L-rhamnose mutarotase is a bacterial enzyme that interconverts the alpha and beta forms of the sugar rhamnose. The site targeted here is a patch of helices and neighbouring loops, and the binder is a 115-residue nanobody.

Target sequence: MKRYCQTLELYNDSELIRAYVAEHQHVWPEIKAGIREVGILDMQIYIHEHTLFMIVDTVDEFDWIKDNERLAKLPRQAEWEAYMSRFQRSLPGQASHEKWKMMERIFKL

Starting nanobody: QLQLVESGGGLVQAGGSMRLSCAASRNFKKFLFGWHRQAPGKQRELVAKIAGGDALYADSVKGRFTISRDNTKNTVYLQMNSLKVEDTAVYYCAAWPLYSPSDYWGQGTQVTVSS

This is the structural model for those sequences.
């Protein structure tokens, strides 16, 4: 199992943050299905103020670049990414791996 | 069901200033707004976005352009200063509801910057 930890900033607006959280209570079934199909075993998103933290657990053979490129071509994934991009404080045309910043692990017990 | 009407475009000399306006047909409190532009033969690109008081700008316009909103007039503005010939484009106002994947676009307004 591989684990990836990433962070992303939302626009610092309370109604926007509320809407983002609400949308994640009912993530589209096609999005969840695609995530599972490419070998993501679990995905959790946390928020503090307007900062997101995402934990992604994958199968051992998972390749972050190749498998996320494959994910992006699955049903409704591009539509979902476009919808999520309005909340995210990022420049347009950035790929998912450019928007979500990979975090370095500085300690492991 | 949301209509956006841009105004304020036209011809301006390089180094000049211009303000674009985007009037919304109804109360827009639960919307994110932005301006895009499209030059001839190019893809439409983001110029600026605003959510509440938080704004994001394309690198090519930072320090020269300012997006703002007036919720009492249901209007979004783009103040463009130090205009360059490369700013010549059709400028589109856009609105994104916070609770729906829909988006709304104005018809566009031409901005032409002459040298």
């Amino acid at each position: 199992m591989k684990r990836y930890c990433q962070t992303l900033e939302l626009y610092n607006d309370s109604e926007l943050i509320r809407a983002y959280v609400a949308e994640h209570q009912h993530v589209w079934p096609e999005i969840k299905a695609g995530i599972r199909e490419v070998g993501i075993l679990d995905m959790q998103i946390y928020i503090h103020e307007h900062t997101l933290f995402m934990i992604v657990d994958t199968v051992d053979e998972f390749d972050w670049i190749k498998d996320n490129e494959r994910l992006a071509k699955l049903p409704r994934q591009a539509e979902w990414e476009a919808y999520m991009s309005r909340f995210q404080r990022s420049l347009p045309g950035q790929a998912s791996h450019e928007k979500w910043k990979m975090m370095e692990r500085i300690f492991k017990l | 069901q949301l209509q956006l009407v841009e105004s304020g475009g036209g011809l301006v000399q390089a180094g000049g200033s211009m303000r674009l306006s985007c009037a919304a047909s109804r109360n827009f409190k639960k919307f994110l707004f932005g301006w895009h532009r499209q030059a001839p033969g190019k893809q439409r690109e983001l110029v600026a976005k605003i959510a509440g008081g938080d704004a994001l700008y394309a690198d090519s316009v930072k320090g020269r352009f300012t997006i703002s909103r007036d919720n009492t007039k249901n209007t979004v503005y783009l103040q463009m200063n130090s205009l360059k010939v490369e700013d010549t484009a059709v400028y589109y106002c856009a609105a994104w509801p916070l609770y729906s994947p829909s988006d709304y676009w104005g018809q566009g307004t031409q901005v032409t910057v002459s040298s």

On the target, helices supply Glu15, Leu16, Arg18, Ala19, Tyr83, Arg86 and Phe87, while loops supply Leu10 through Asp13 and Arg89 through Pro92. Numbering runs sequentially along each chain rather than following an antibody scheme. None of these nanobodies has been made or assayed, so every structure and outcome is a prediction. Each mutant is built from, and compared with, the best design so far, called the current lead.

## Positions 32 and 99

What happens with Leu32 to Phe in CDR1 and Tyr99 to Phe in CDR3? The mutant is predicted to bind worse than the start. Leu32 sits against the target's Tyr11, Leu16 and Arg86, and Tyr99 hydrogen bonds to target Glu15. One swap adds bulk and the other removes a hydroxyl, but the mutant cannot be placed reliably, so the cause is unclear.

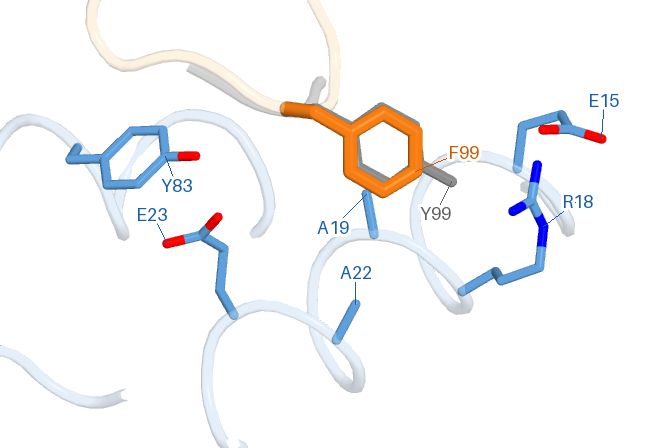
Tyr99 to Phe near target Glu15, Ala19 and Tyr83, with the old side chain gray, the new one orange and target residues blue. Dashes in these pictures mark polar contacts in a single prediction; the text goes by what most predictions agree on, which may be fewer bonds.

## Position 98

How does Leu98 to Tyr fare in CDR3? It comes out ahead in the prediction and becomes the current lead. Tyrosine keeps leucine's contacts with the target's Glu15 and Leu16, reaches its Ala19 and hydrogen bonds to its Asp13. A ring with a polar tip seems to suit this partly greasy, partly acidic patch.

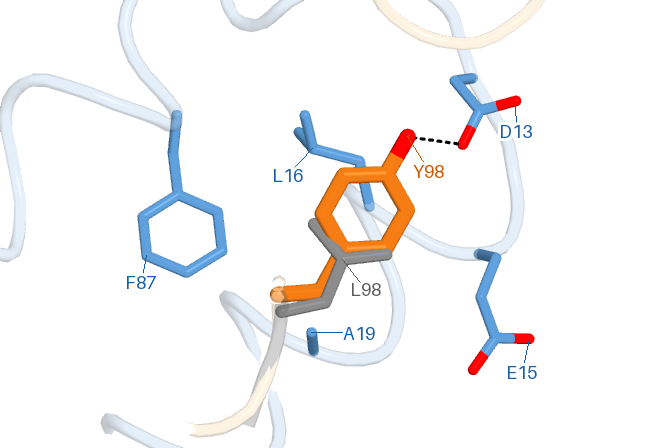
Leu98 to Tyr beside target Asp13, Glu15, Leu16 and Ala19.

## Positions 51 and 101

What about Ala51 to Tyr in CDR2 with Pro101 to Ala in CDR3? The pair is predicted to be deleterious. Tyr51 extends beyond target Tyr11 to meet the target's Leu16 and hydrogen bond to its Asp13. However, binder residues 54 and 55 lose hydrogen bonds, and Ala101 lacks proline's contact with target Tyr83. Those losses may outweigh the gains.

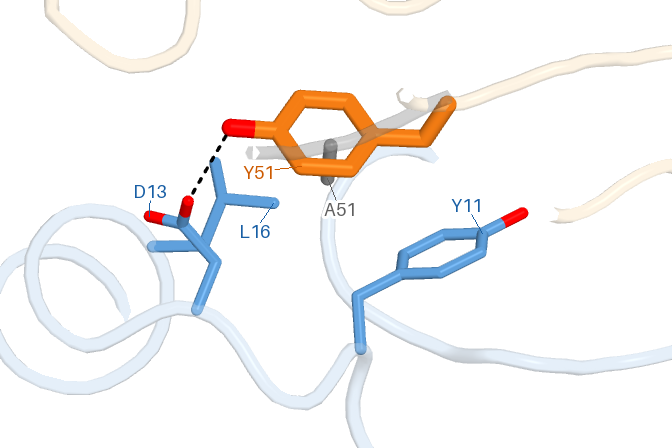
Ala51 to Tyr with target Tyr11, Asp13 and Leu16.

## Position 32

What does Leu32 to Gln do? By the model, this mutant is less likely to bind. Glutamine trades leucine's contact with target Tyr11 for a hydrogen bond to the backbone of target Arg86. Meanwhile, the binder's Asp54 loses packing and its bond to target Asn12, suggesting that the polar swap unsettles nearby CDR2.

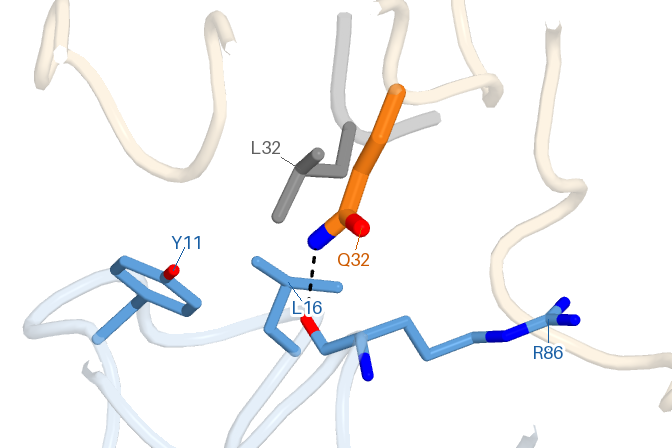
Leu32 to Gln among target Tyr11, Leu16 and Arg86.

## Positions 97 and 98

Suppose Pro97 to Glu is combined with Tyr98 to Leu? The mutant falls far behind in the prediction. Leu98 gives up the target's Asp13 and Ala19, and is already known to rank below tyrosine. Glu97 keeps the backbone hydrogen bond to target Arg86, though losing proline's rigidity may add to the cost.

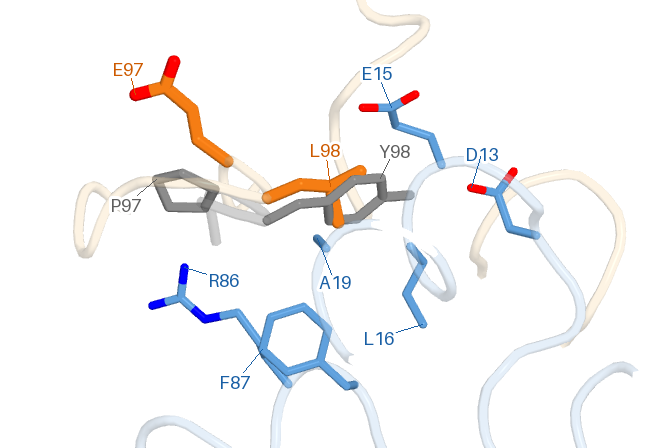
Tyr98 to Leu and Pro97 to Glu near target Asp13, Leu16, Ala19 and Arg86.

## Positions 100 and 102

How do two charged swaps in CDR3, Ser100 to Asp and Ser102 to Arg, compare? Together they are predicted to be beneficial, and both join the current lead. Each position bonds to target Arg86 through its backbone, before and after. The binder's Leu32 gains a contact with that arginine, but no direct contact by the new side chains explains the result.

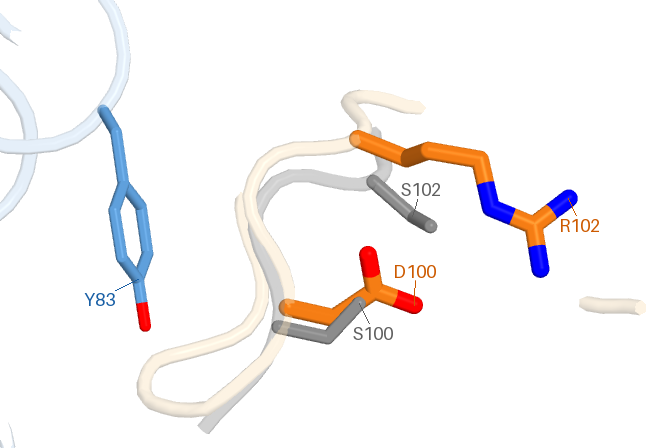
Ser100 to Asp and Ser102 to Arg, shown with target Tyr83.

## Positions 100 and 101

What follows from Asp100 to Glu plus Pro101 to Asp? The mutant is predicted to bind much worse, with no dependable binding geometry. In the current lead, Pro101 rests against the target's Trp28 and Tyr83. A carboxylate is plausibly a poor partner for those rings, although the two swaps cannot be separated.

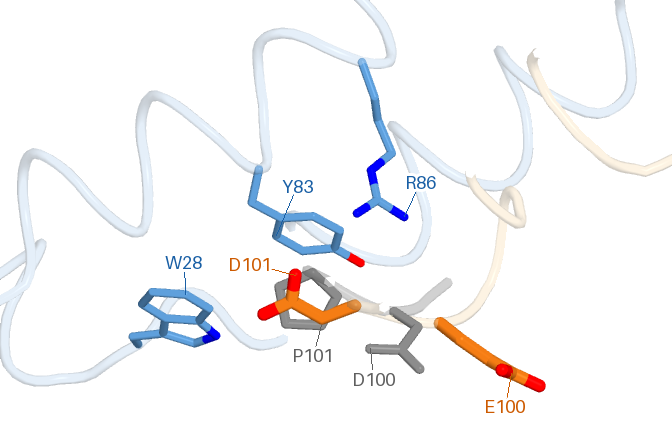
Pro101 to Asp and Asp100 to Glu near target Trp28, Tyr83 and Arg86.

## Positions 96 and 97

How does CDR3 respond to Trp96 to Phe and Pro97 to Asp? The combination is predicted to be harmful. Phe96 keeps tryptophan's contact with target Arg86 and adds the target's Tyr83 and Phe87, while binder Asp103 gains a salt bridge to the arginine. Yet binder positions 97, 98 and 102 lose backbone hydrogen bonds, which may matter more.

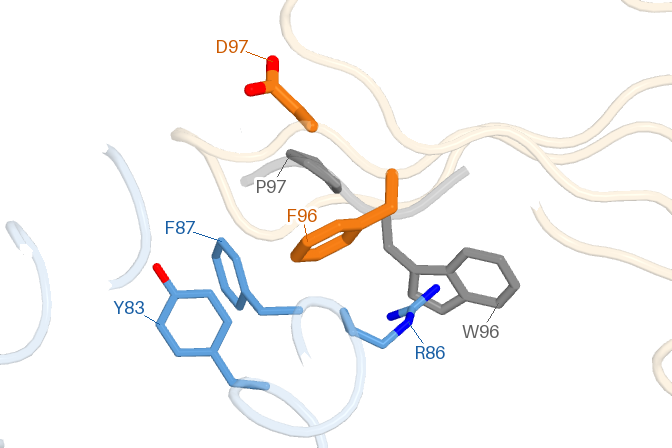
Trp96 to Phe and Pro97 to Asp beside target Tyr83, Arg86 and Phe87.

## Positions 30 and 102

What if Lys30 to Val in CDR1 and Arg102 to Gln remove two positive charges? The model makes binding far less likely. Val30 loses lysine's contact with target Glu15, and Gln102 only grazes target Arg86, where there was a backbone bond. The binder's Tyr98 also loses its hydrogen bonds, so the disturbance appears to spread.

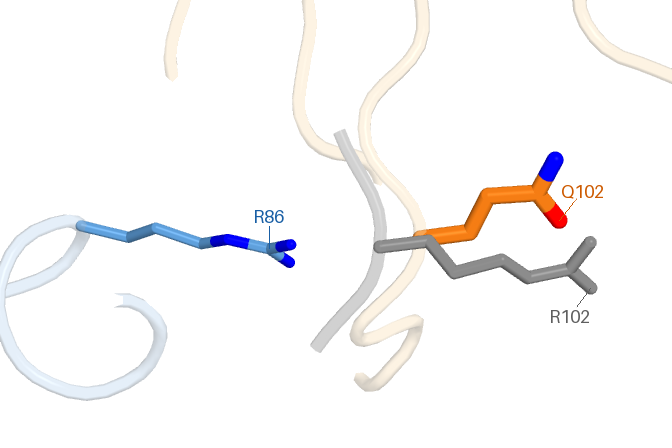
Arg102 to Gln with target Arg86.

## Positions 54 and 96

Where do Asp54 to Trp and Trp96 to Asp leave the design? They are predicted to be strongly deleterious, and no trustworthy complex emerges. In the current lead, Asp54 forms a salt bridge with target Arg89 and bonds to the backbone of target Asn12, while Trp96 lies against target Arg86. Losing either the charge pair or the broad ring could be responsible.

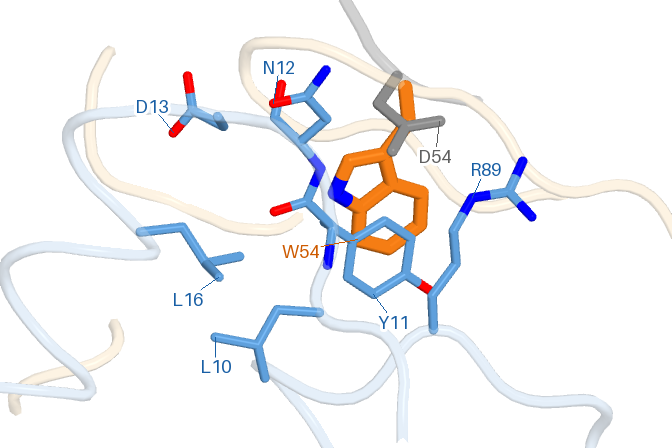
Asp54 to Trp, laid onto the earlier design's pose, near target Tyr11, Asn12 and Arg89.

## Position 100

What does Asp100 to Ser do alone, with Arg102 retained? It comes out behind in the prediction, so aspartate stays. The backbone bond to target Arg86 survives, but binder Leu32 loses contact with that arginine. The side chain's influence therefore looks indirect.

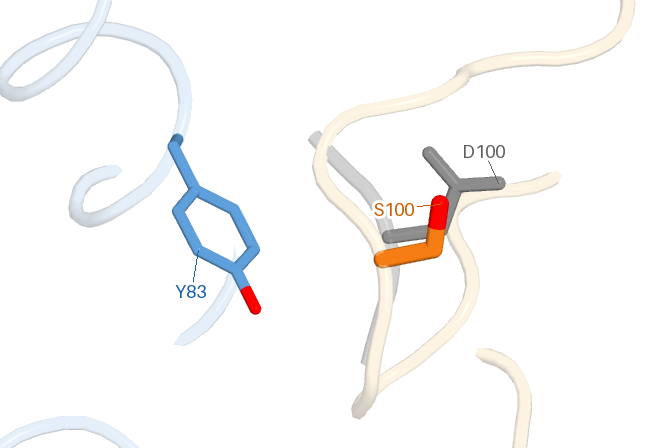
Asp100 to Ser, shown with target Tyr83.

## Aromatics at 97 and 98

How about Pro97 to Tyr with Tyr98 to Phe? Predicted binding is far worse. Phenylalanine lacks the hydroxyl for bonding to target Asp13, and Tyr97 replaces a compact, rigid residue whose backbone engages target Arg86. Both are plausible costs, but the mutant's placement is too uncertain to confirm either.

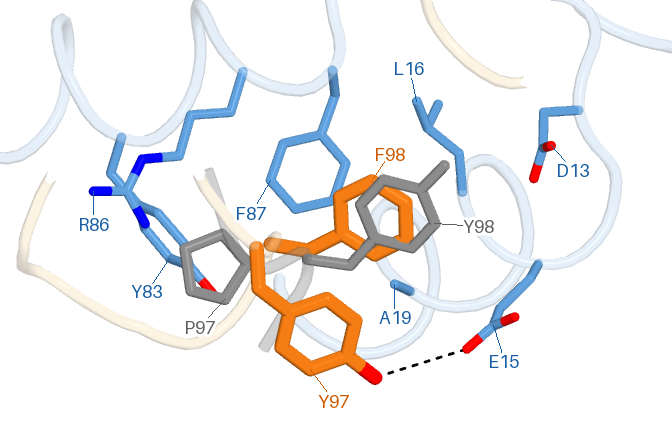
Tyr98 to Phe and Pro97 to Tyr near target Asp13, Leu16, Tyr83 and Arg86.

## Positions 56 and 99

What comes of Leu56 to Thr in CDR2 and Tyr99 to Ile? This mutant is predicted to bind worse. Thr56 gains a hydrogen bond to target Tyr11 but loses leucine's contact with target Ser90. Ile99 leaves target Ala19 and makes a backbone bond to target Tyr83. The new bonds apparently do not repay the lost packing.

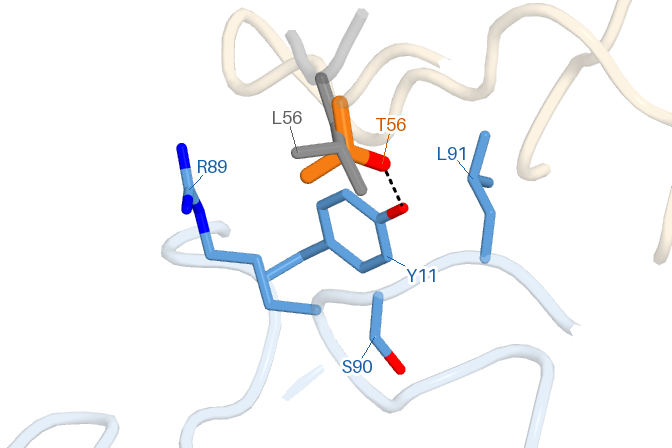
Leu56 to Thr beside target Tyr11, Arg89, Ser90 and Leu91.

## Positions 33 and 100

What happens when Phe33 to Met in CDR1 accompanies Asp100 to Ser? The pair is predicted to be helpful, and the mutant becomes the current lead. Since Ser100 alone fell behind, the credit appears to belong to Met33. Neither residue at 33 steadily touches the target, and position 100 keeps its backbone bond to target Arg86. The contacts offer no explanation, though altered packing within the nanobody is possible.

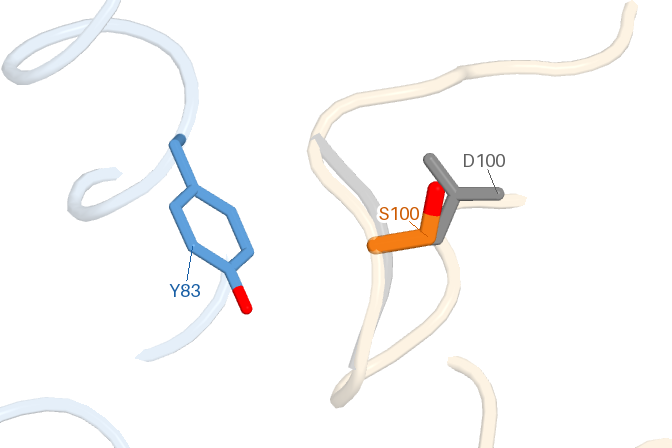
Asp100 to Ser in this mutant, with target Tyr83.

## Position 56

How does Leu56 to Ser perform? It is predicted to be very harmful. Serine hydrogen bonds to target Tyr11 but no longer reaches the target's Arg89 or Ser90. Together with the threonine mutant, this suggests that a nonpolar side chain spanning both target loops is worth more than a short polar one.

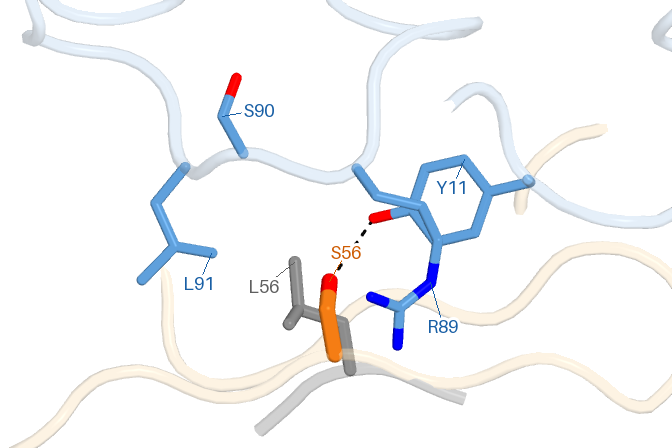
Leu56 to Ser near target Tyr11, Arg89, Ser90 and Leu91.

## Position 99

What is the effect of Tyr99 to Asp? The swap is predicted to be about neutral, and the current lead keeps tyrosine. Tyr99 hydrogen bonds to target Glu15 and touches target Ala19, whereas aspartate merely brushes target Tyr83. Those tyrosine contacts seem to contribute little overall.

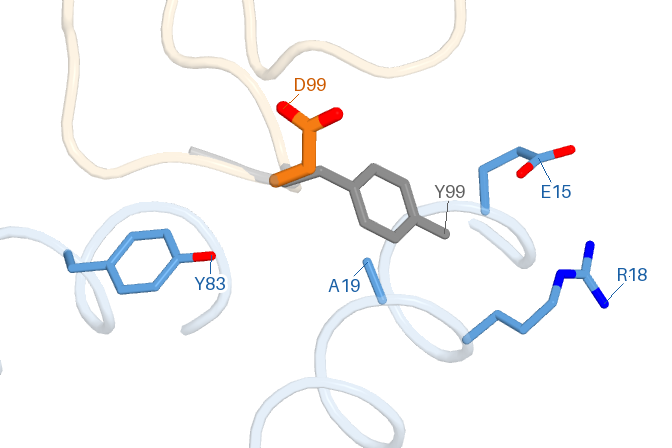
Tyr99 to Asp with target Glu15, Arg18, Ala19 and Tyr83.

## The resulting design

The best design overall carries Phe33 to Met, Leu98 to Tyr and Ser102 to Arg. It is predicted to bind far better than the start, with a confidently modelled interface.

Final sequence: QLQLVESGGGLVQAGGSMRLSCAASRNFKKFLMGWHRQAPGKQRELVAKIAGGDALYADSVKGRFTISRDNTKNTVYLQMNSLKVEDTAVYYCAAWPYYSPRDYWGQGTQVTVSS

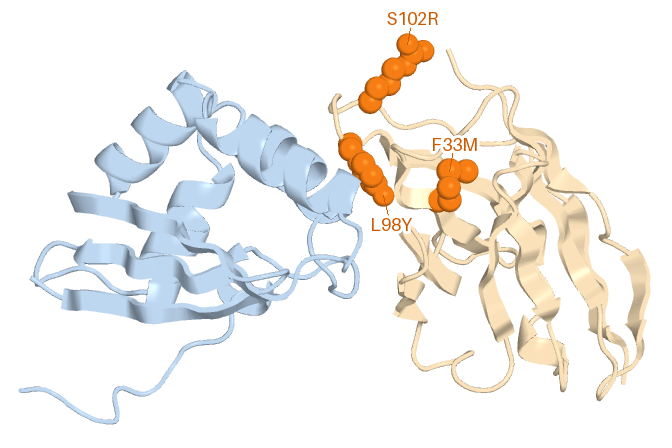
The whole final complex, with the target pale blue, the binder pale orange and side chains that differ from the start as orange spheres.

## What this target wants

The predictions favor a CDR3 that surrounds target Arg86, with Trp96 against it and backbone hydrogen bonds from binder positions 97 and 100 to 102. They favor tyrosine at 98, where the ring covers the target helix and the hydroxyl can reach target Asp13. In CDR2, the preferred designs keep an acidic Asp54 opposite target Arg89 and a nonpolar Leu56 between the target's loops. The binder's Met33 appears to help indirectly, Arg102 is retained without a direct test alone, and position 99 tolerates aspartate.

The predictions argue against short polar residues at binder position 56 and glutamine at 32. Replacing Pro97 or Pro101 also looks risky, though that evidence comes only from paired swaps. A new hydrogen bond is seldom favored here when it costs existing packing or backbone bonds.